Client: The target is a SnoaL-like protein from Sphingobacterium: MKKIIAILLFCGLTTFVQAQSDLTKQDKQTIQAFVSVLKSWDVDKIANLISYDFNNIEAGGKKLKIKDKEAFKKNADKILTKKRGAAIVNAKLSDWERIGAKGFSLQTDQVTIWSDEDGKKIVSIF

The starting nanobody, numbered sequentially like the target, is: DVQLVESGGGSVQAGGSLRLSCAASGRTSDIAGVAWFRQAPGKEREFVVAIILETGRTSYADSVKGRFTISVDNAKDTVYLQMNSLKPEDTAVYYCAAQGYDGKKGSFSLYWGLGTQVTVSS

The two are predicted to dock like this:
Amino acid sequence: MKKIIAILLFCGLTTFVQAQSDLTKQDKQTIQAFVSVLKSWDVDKIANLISYDFNNIEAGGKKLKIKDKEAFKKNADKILTKKRGAAIVNAKLSDWERIGAKGFSLQTDQVTIWSDEDGKKIVSIF
Amino acid sequence: DVQLVESGGGSVQAGGSLRLSCAASGRTSDIAGVAWFRQAPGKEREFVVAIILETGRTSYADSVKGRFTISVDNAKDTVYLQMNSLKPEDTAVYYCAAQGYDGKKGSFSLYWGLGTQVTVSS
Repeated sequence: MKKIIAILLFCGLTTFVQAQSDLTKQDKQTIQAFVSVLKSWDVDKIANLISYDFNNIEAGGKKLKIKDKEAFKKNADKILTKKRGAAIVNAKLSDWERIGAKGFSLQTDQVTIWSDEDGKKIVSIF
Repeated sequence: DVQLVESGGGSVQAGGSLRLSCAASGRTSDIAGVAWFRQAPGKEREFVVAIILETGRTSYADSVKGRFTISVDNAKDTVYLQMNSLKPEDTAVYYCAAQGYDGKKGSFSLYWGLGTQVTVSS
């Protein structure tokens, strides 16, 4: 049983192991899908989770122009290196956090990920 | 747009300390996170440390844990990197990078400083 539950509460304060992020249901679905397709290295499905209306993707210290799914797929190895992929796949759900209305984020020593505001697509990889 | 200026670099003997500063100007209210990266000659730029400003959550590279500390002065829009117990392998150009939010696009970009040299002699 879980957990969580277990929560430590004060007057007017909601805590469940609270240093926990306030990820939405959509955020968790996107994170789980992204991690799943990274584990299988399904580049087509990874590319479906990227926003092409706008994004900011850097690899090797350089900003890449990733305007569409084909550009992402051609550069997937550079964008999501073994080190970056491992950092993402090995992250715990509690390492992801929502930053207000701006989206969710994962910050690791290999890569930073940001979502769009709704948590539906990945918009930044750097 | 956000502009970043690093300072505080220099030469120091192994075991010494330096404090780097990263001063931000421009649309500083849009900065959600700040990171330090470093690049030694002939190597790829590598992550050192980052902080998410709203939550204070930090993430350090394993090679610097326990020796480096990131801190923030919101009143001055400045982030500091305190570097203690420096080693020759810490020699690099150190860059700060801001994770700036663009509300029109709903996305984050990295804004890079020009870098400051740190040299640690044995």

Consultant: All structures and outcomes here are computed, so every verdict reflects a prediction and no measured affinity.

Client: Taking the start as the reference, what do F108L and L110K do in the binder's CDR3?

Consultant: They bring a large predicted loss. F108 lies against target K102 and W114, and L110 against target E58 and F126. The variant has no reliable pose. Removing a ring and adding a charge could each disturb this largely hydrophobic patch.

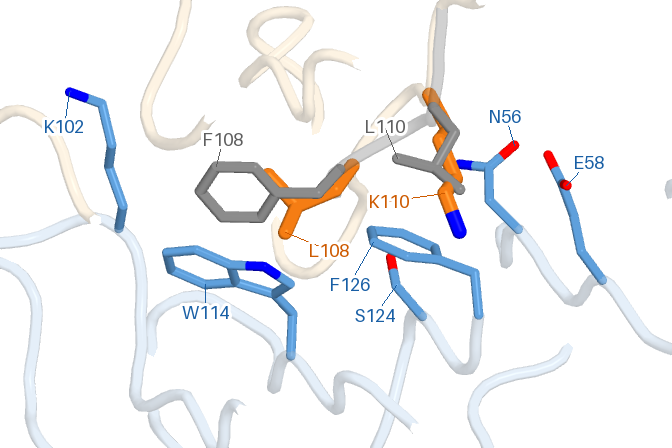
F108L and L110K overlaid on the earlier pose near target K102, W114 and F126, with old side chains gray, new ones orange and target residues blue. Only one of the repeated predictions is pictured each time, with dashes for its possible hydrogen bonds; a bond that most other predictions lack is treated as absent in the text.

Client: What about T55L in CDR2, with G106S and L110E in CDR3?

Consultant: Predicted affinity falls sharply. T55 rests on target E97, while G106 only grazes target D116 and E117. No dependable pose emerges. A glutamate at 110 might repel target E58, but this trial cannot separate the mutations.

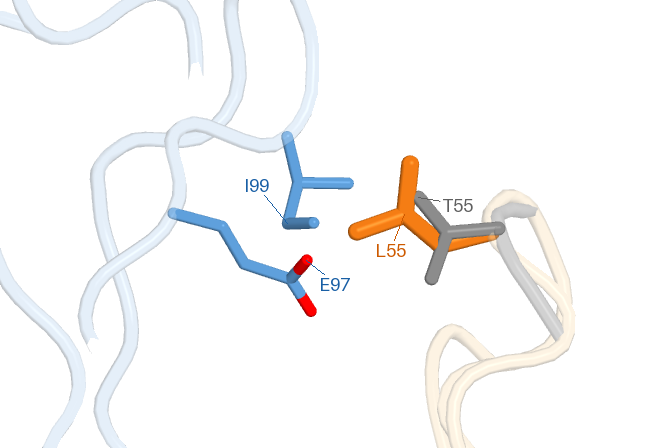
T55L overlaid on the earlier pose beside target E97 and I99.

Client: And S59D alone, in CDR2?

Consultant: It scores far below the reference. S59 sits at the edge of target Q107, T108 and D109. The variant cannot be placed confidently, perhaps because it brings a negative charge close to that aspartate.

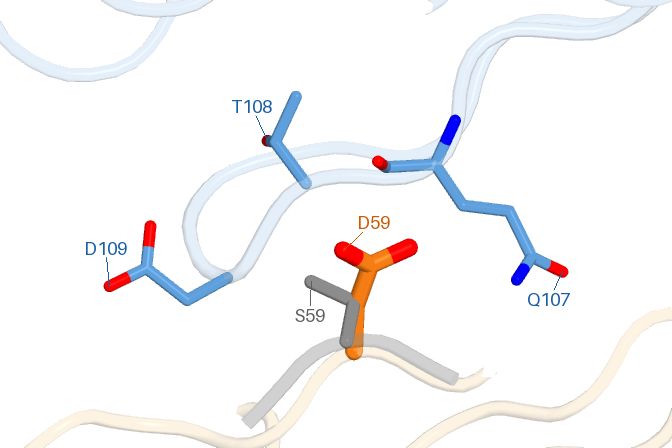
S59D with target Q107, T108 and D109.

Client: How does F108Y fare?

Consultant: Computed binding goes down steeply. Tyrosine adds just a hydroxyl, yet the pose becomes uncertain. The site by target K102 and W114 seems particular about shape and polarity.

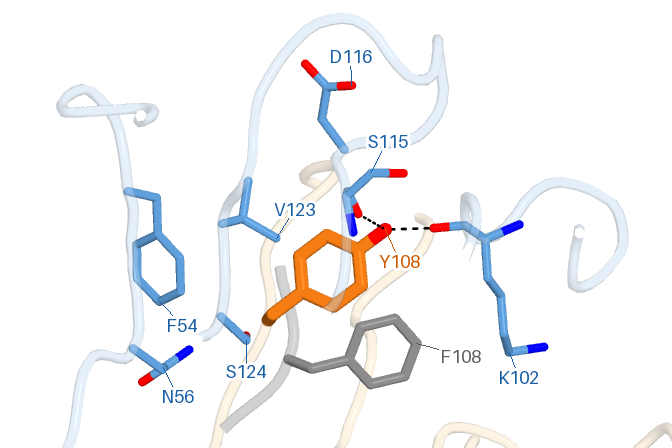
F108Y with target residues including N56, K102 and S124.

Client: What happens with A50H and S59N in CDR2, plus S107I in CDR3?

Consultant: A large predicted gain makes this the new reference. Where S107 meets only target F54, isoleucine reaches F54, N55 and V123, plausibly burying more nonpolar surface. H50 keeps alanine's contact with target Q107, and N59 has no stable partner. The pose shifts, ending a close approach between binder D62 and the like-charged target D109. No single mutation can take the credit.

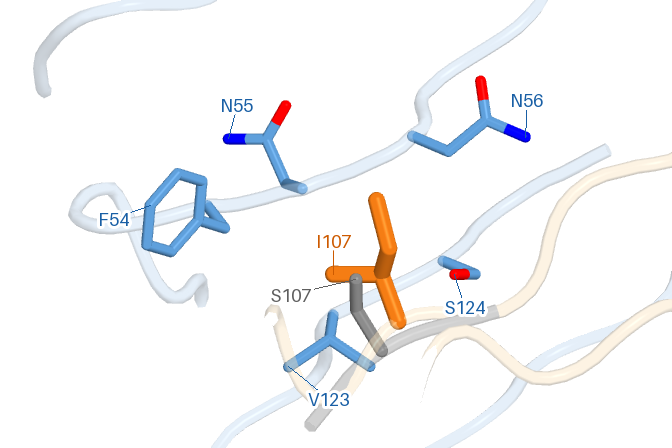
S107I with target F54, N55 and V123.

Client: Suppose CDR2 then takes I52W and R57S.

Consultant: Predicted affinity drops heavily. In the reference, I52 touches target Q107, and R57 forms salt bridges with target D95 and E97 and a hydrogen bond to the S94 backbone. The variant has no trustworthy pose. Serine lacks arginine's reach and charge, and tryptophan may be too bulky.

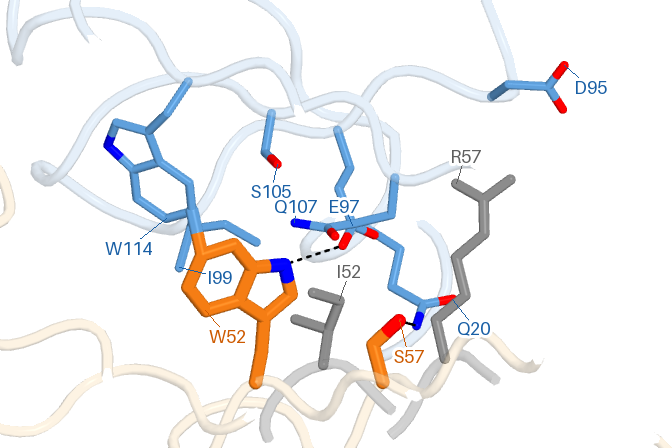
I52W and R57S with target D95, E97, Q107 and W114.

Client: What of Y101Q, K105N and G106L in CDR3?

Consultant: The trio scores far below the reference. Y101 lies against target K102 and hydrogen-bonds to E117, K105 rests on target F54, and G106 skims target V123. With no firm pose afterward, the cause stays open.

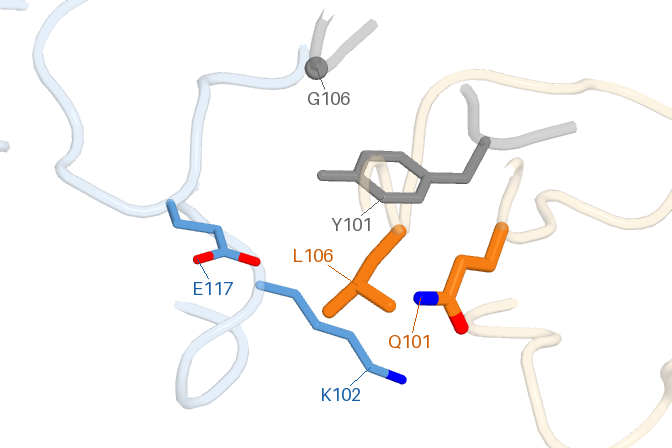
Y101Q and G106L with target K102 and E117.

Client: And F108A with L110V?

Consultant: That is a large predicted loss. F108 now contacts target K102, W114 and F126, with backbone hydrogen bonds to N56 and S124, whereas alanine touches only F54. V110 keeps target F126 and adds N56. In the shifted pose, binder I107 trades target F54 and N55 for W114, and binder Q99 loses its bond to W114. The smaller side chains seem unable to hold the loop in place.

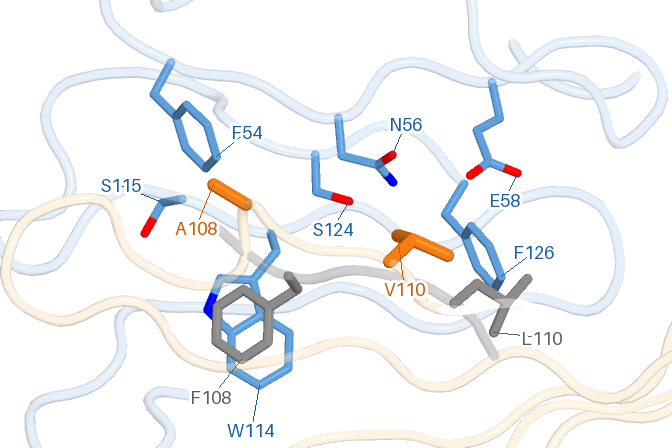
F108A and L110V with target F54, N56, W114 and F126.

Client: How about I52M?

Consultant: Predicted affinity rises, and M52 joins the reference. Isoleucine touches only target Q107, while methionine spans I99, Q107 and W114. Its long, flexible, nonpolar chain probably fits the space between these strand residues. Binder T55 also gains a hydrogen bond to target E97.

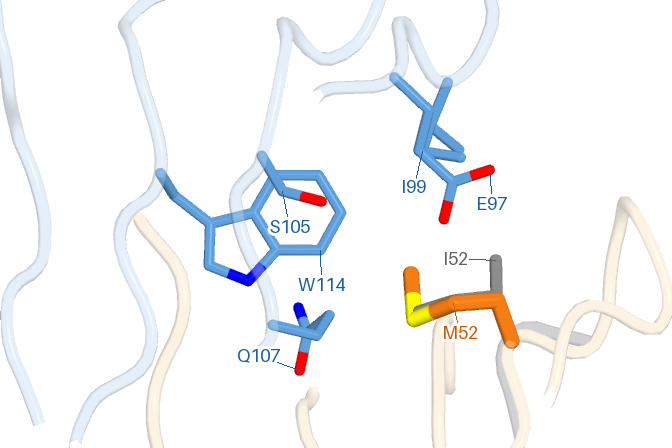
I52M with target I99, Q107 and W114.

Client: What does G106V do?

Consultant: Computed binding goes down. Glycine hardly meets target V123, and valine makes contact with target F54, but binder Y101 loses its hydrogen bond to target E117. The loop may need glycine's backbone freedom more than an extra contact.

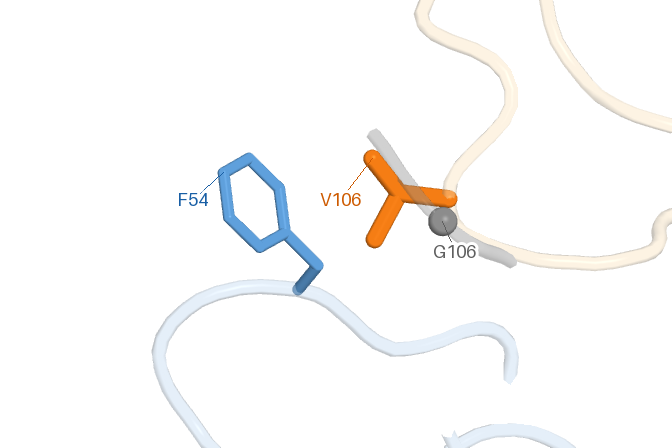
G106V beside target F54.

Client: And S29H in CDR1 with G100E in CDR3?

Consultant: The pair scores above the reference and is carried forward. Neither position touches the target consistently, before or after. Binder D30 gains a salt bridge to target K102, so the effect may be indirect, though the mutated residues' own contacts do not explain it.

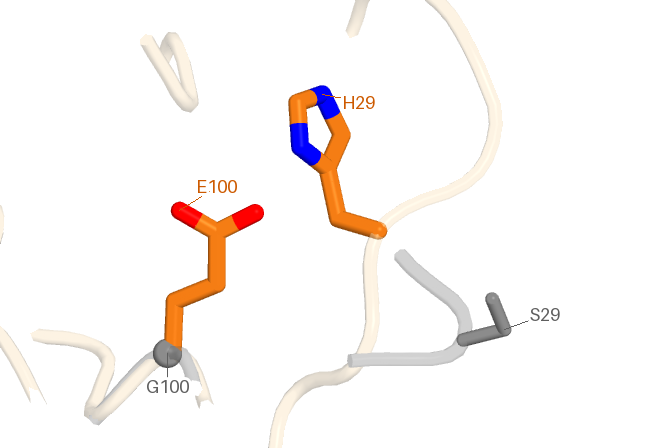
S29H and G100E, with the old binder overlaid on the new pose and no target residue near enough to draw.

Client: What follows from Q99F in CDR3?

Consultant: A large predicted loss. Glutamine hydrogen-bonds to target Q107 and W114 and touches F126. Phenylalanine lies against T112, W114 and F126 but cannot make those bonds. In CDR2, E54 also loses target I99, T55 its bond to target E97, and R57 its bond to the target D95 backbone. Despite aromatic neighbors, this position appears to need a polar tip.

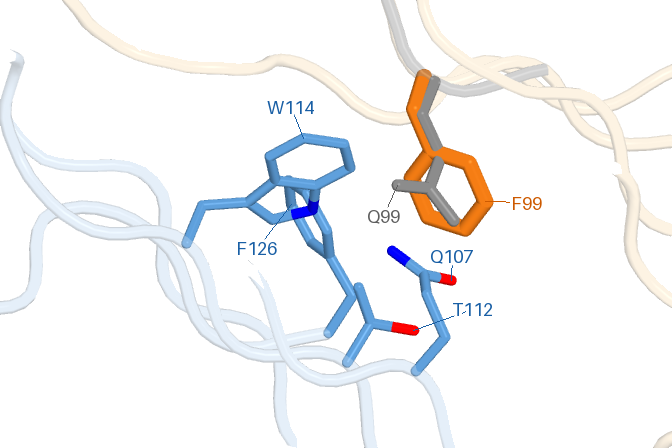
Q99F with target Q107, T112, W114 and F126.

Client: How do E54D, R57Q and F108W fare together?

Consultant: Computed binding goes down sharply. The pose shifts, and residue 54 moves from target I99 to A19. Q57 scarcely reaches target E97, giving up arginine's salt bridge and its bonds to the S94 and D95 backbone. W108 retains most contacts and adds a bond to the target K102 backbone, but loses F126. Weaker anchoring of CDR2 is one plausible cause.

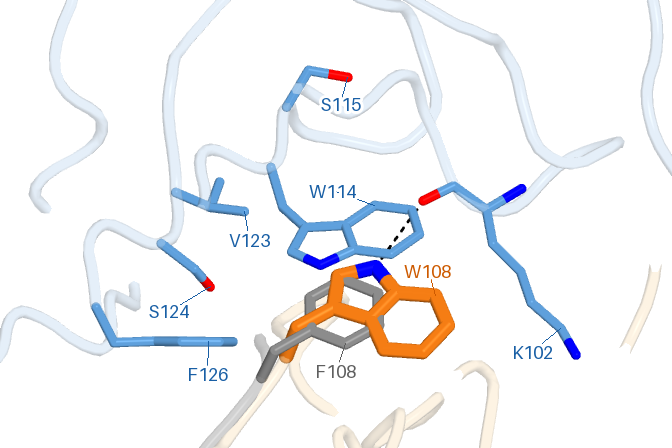
F108W with target K102, W114 and F126.

Client: What if H50A and I107S restore two starting residues?

Consultant: Predicted affinity falls a long way. Alanine still touches target Q107 but lacks the hydrogen bond histidine now makes there. Serine only brushes the target F54 and V123 patch that isoleucine covers. New polar contacts elsewhere do not compensate. Since N59 remains, this supports H50 and I107 as a pair, without ranking them.

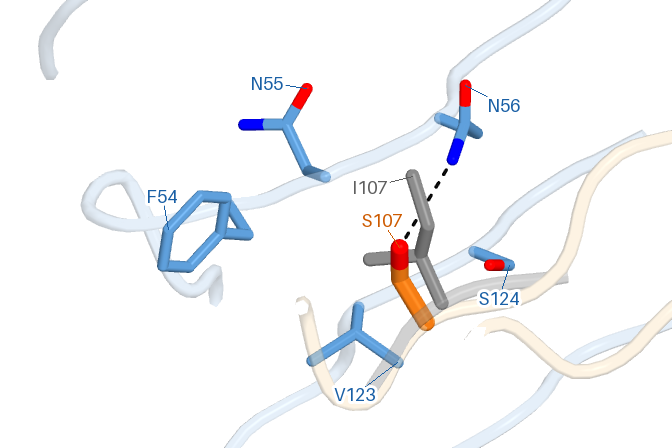
I107S with target F54, N55 and V123.

Client: And D30Q in CDR1 with M52H?

Consultant: They score well below the reference, a large loss. Q30 gives up the salt bridge to target K102. H52 keeps target I99 and W114 and hydrogen-bonds to S105, but no longer touches Q107. Either the lost charge pair or the ring's fit could be responsible.

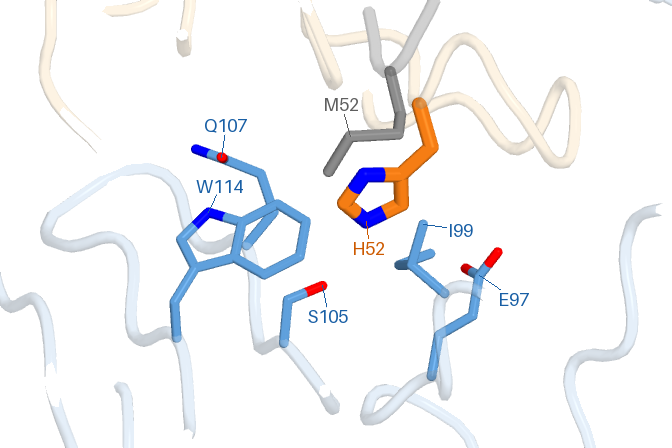
M52H with target I99, S105, Q107 and W114.

Client: What about H50A with M52W?

Consultant: The predicted loss is large. A50 loses the bond to target Q107 and nearly all contact with it, while W52 meets Q107 and W114 but misses I99. As the pose shifts, binder T55 loses its bond to target E97, and binder R57 its bonds to the target backbone. The rigid ring may displace CDR2, though its effect is not isolated.

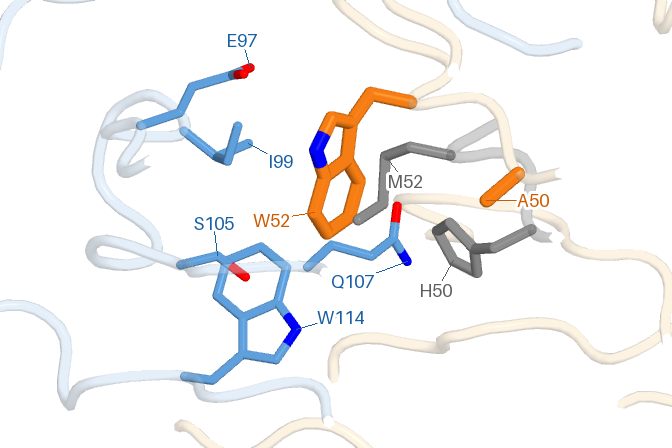
M52W and H50A with target E97, I99, Q107 and W114.

Client: And M52K with G106Q?

Consultant: Computed binding goes down. K52 keeps target I99 and W114 and forms a salt bridge with E97, but loses Q107. Q106 reaches target E117, and binder E54 pairs with target K102. Placing a charge among nonpolar groups, or giving up glycine, may cost more than these contacts return.

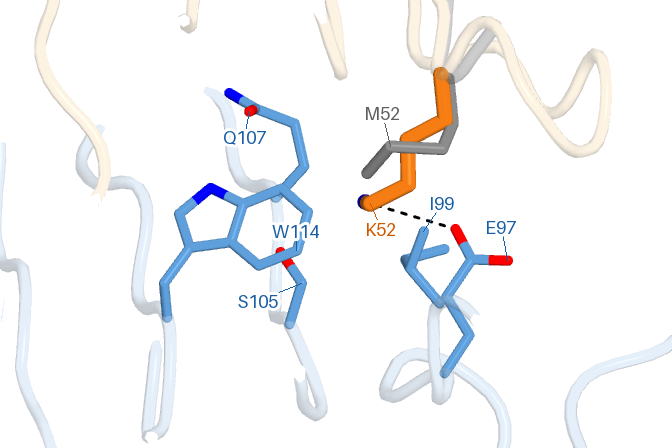
M52K with target E97, I99, Q107 and W114.

Client: What does S109D do in CDR3?

Consultant: Predicted affinity is essentially unchanged, so the reference stays. Serine only skirts target N56 and F126. Aspartate does likewise and approaches target K63 without a salt bridge, suggesting a peripheral position.

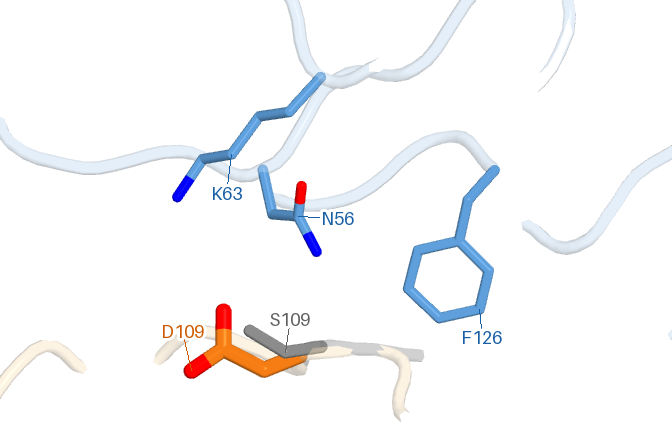
S109D with target N56, K63 and F126.

Client: Which design is best overall?

Consultant: The one carrying S29H, A50H, I52M, S59N, G100E and S107I scores far above the start, with a confidently predicted interface: DVQLVESGGGSVQAGGSLRLSCAASGRTHDIAGVAWFRQAPGKEREFVVHIMLETGRTNYADSVKGRFTISVDNAKDTVYLQMNSLKPEDTAVYYCAAQEYDGKKGIFSLYWGLGTQVTVSS

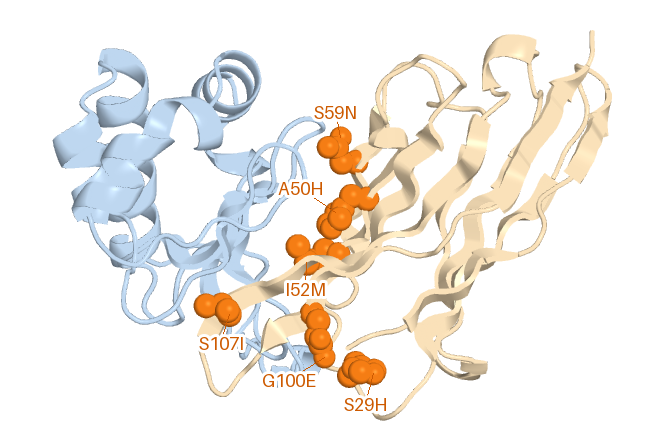
The final complex, with the target pale blue, the binder pale orange and side chains that differ from the start as orange spheres.

Client: So what does this target want from a binder?

Consultant: The predictions favor nonpolar cover of its strand surface, held by well-placed polar contacts. That means phenylalanine at binder 108 against target K102, W114 and F126, leucine at 110 on F126, and isoleucine at 107 on F54 and V123. A flexible methionine at 52 spans target I99, Q107 and W114.

Among the binder's polar residues, they favor Q99 bonding to target Q107 and W114, H50 to Q107, and T55 and Y101 to E97 and E117 respectively. Positive R57 suits target E97, and negative D30 suits target K102. Many of these preferences rest on combined mutations.

The single mutations give the clearest predicted warnings: avoid aspartate at 59, phenylalanine at 99, valine at 106 and tyrosine at 108. Rings or charge at 52, and charge at 110, also appear only in designs that score lower.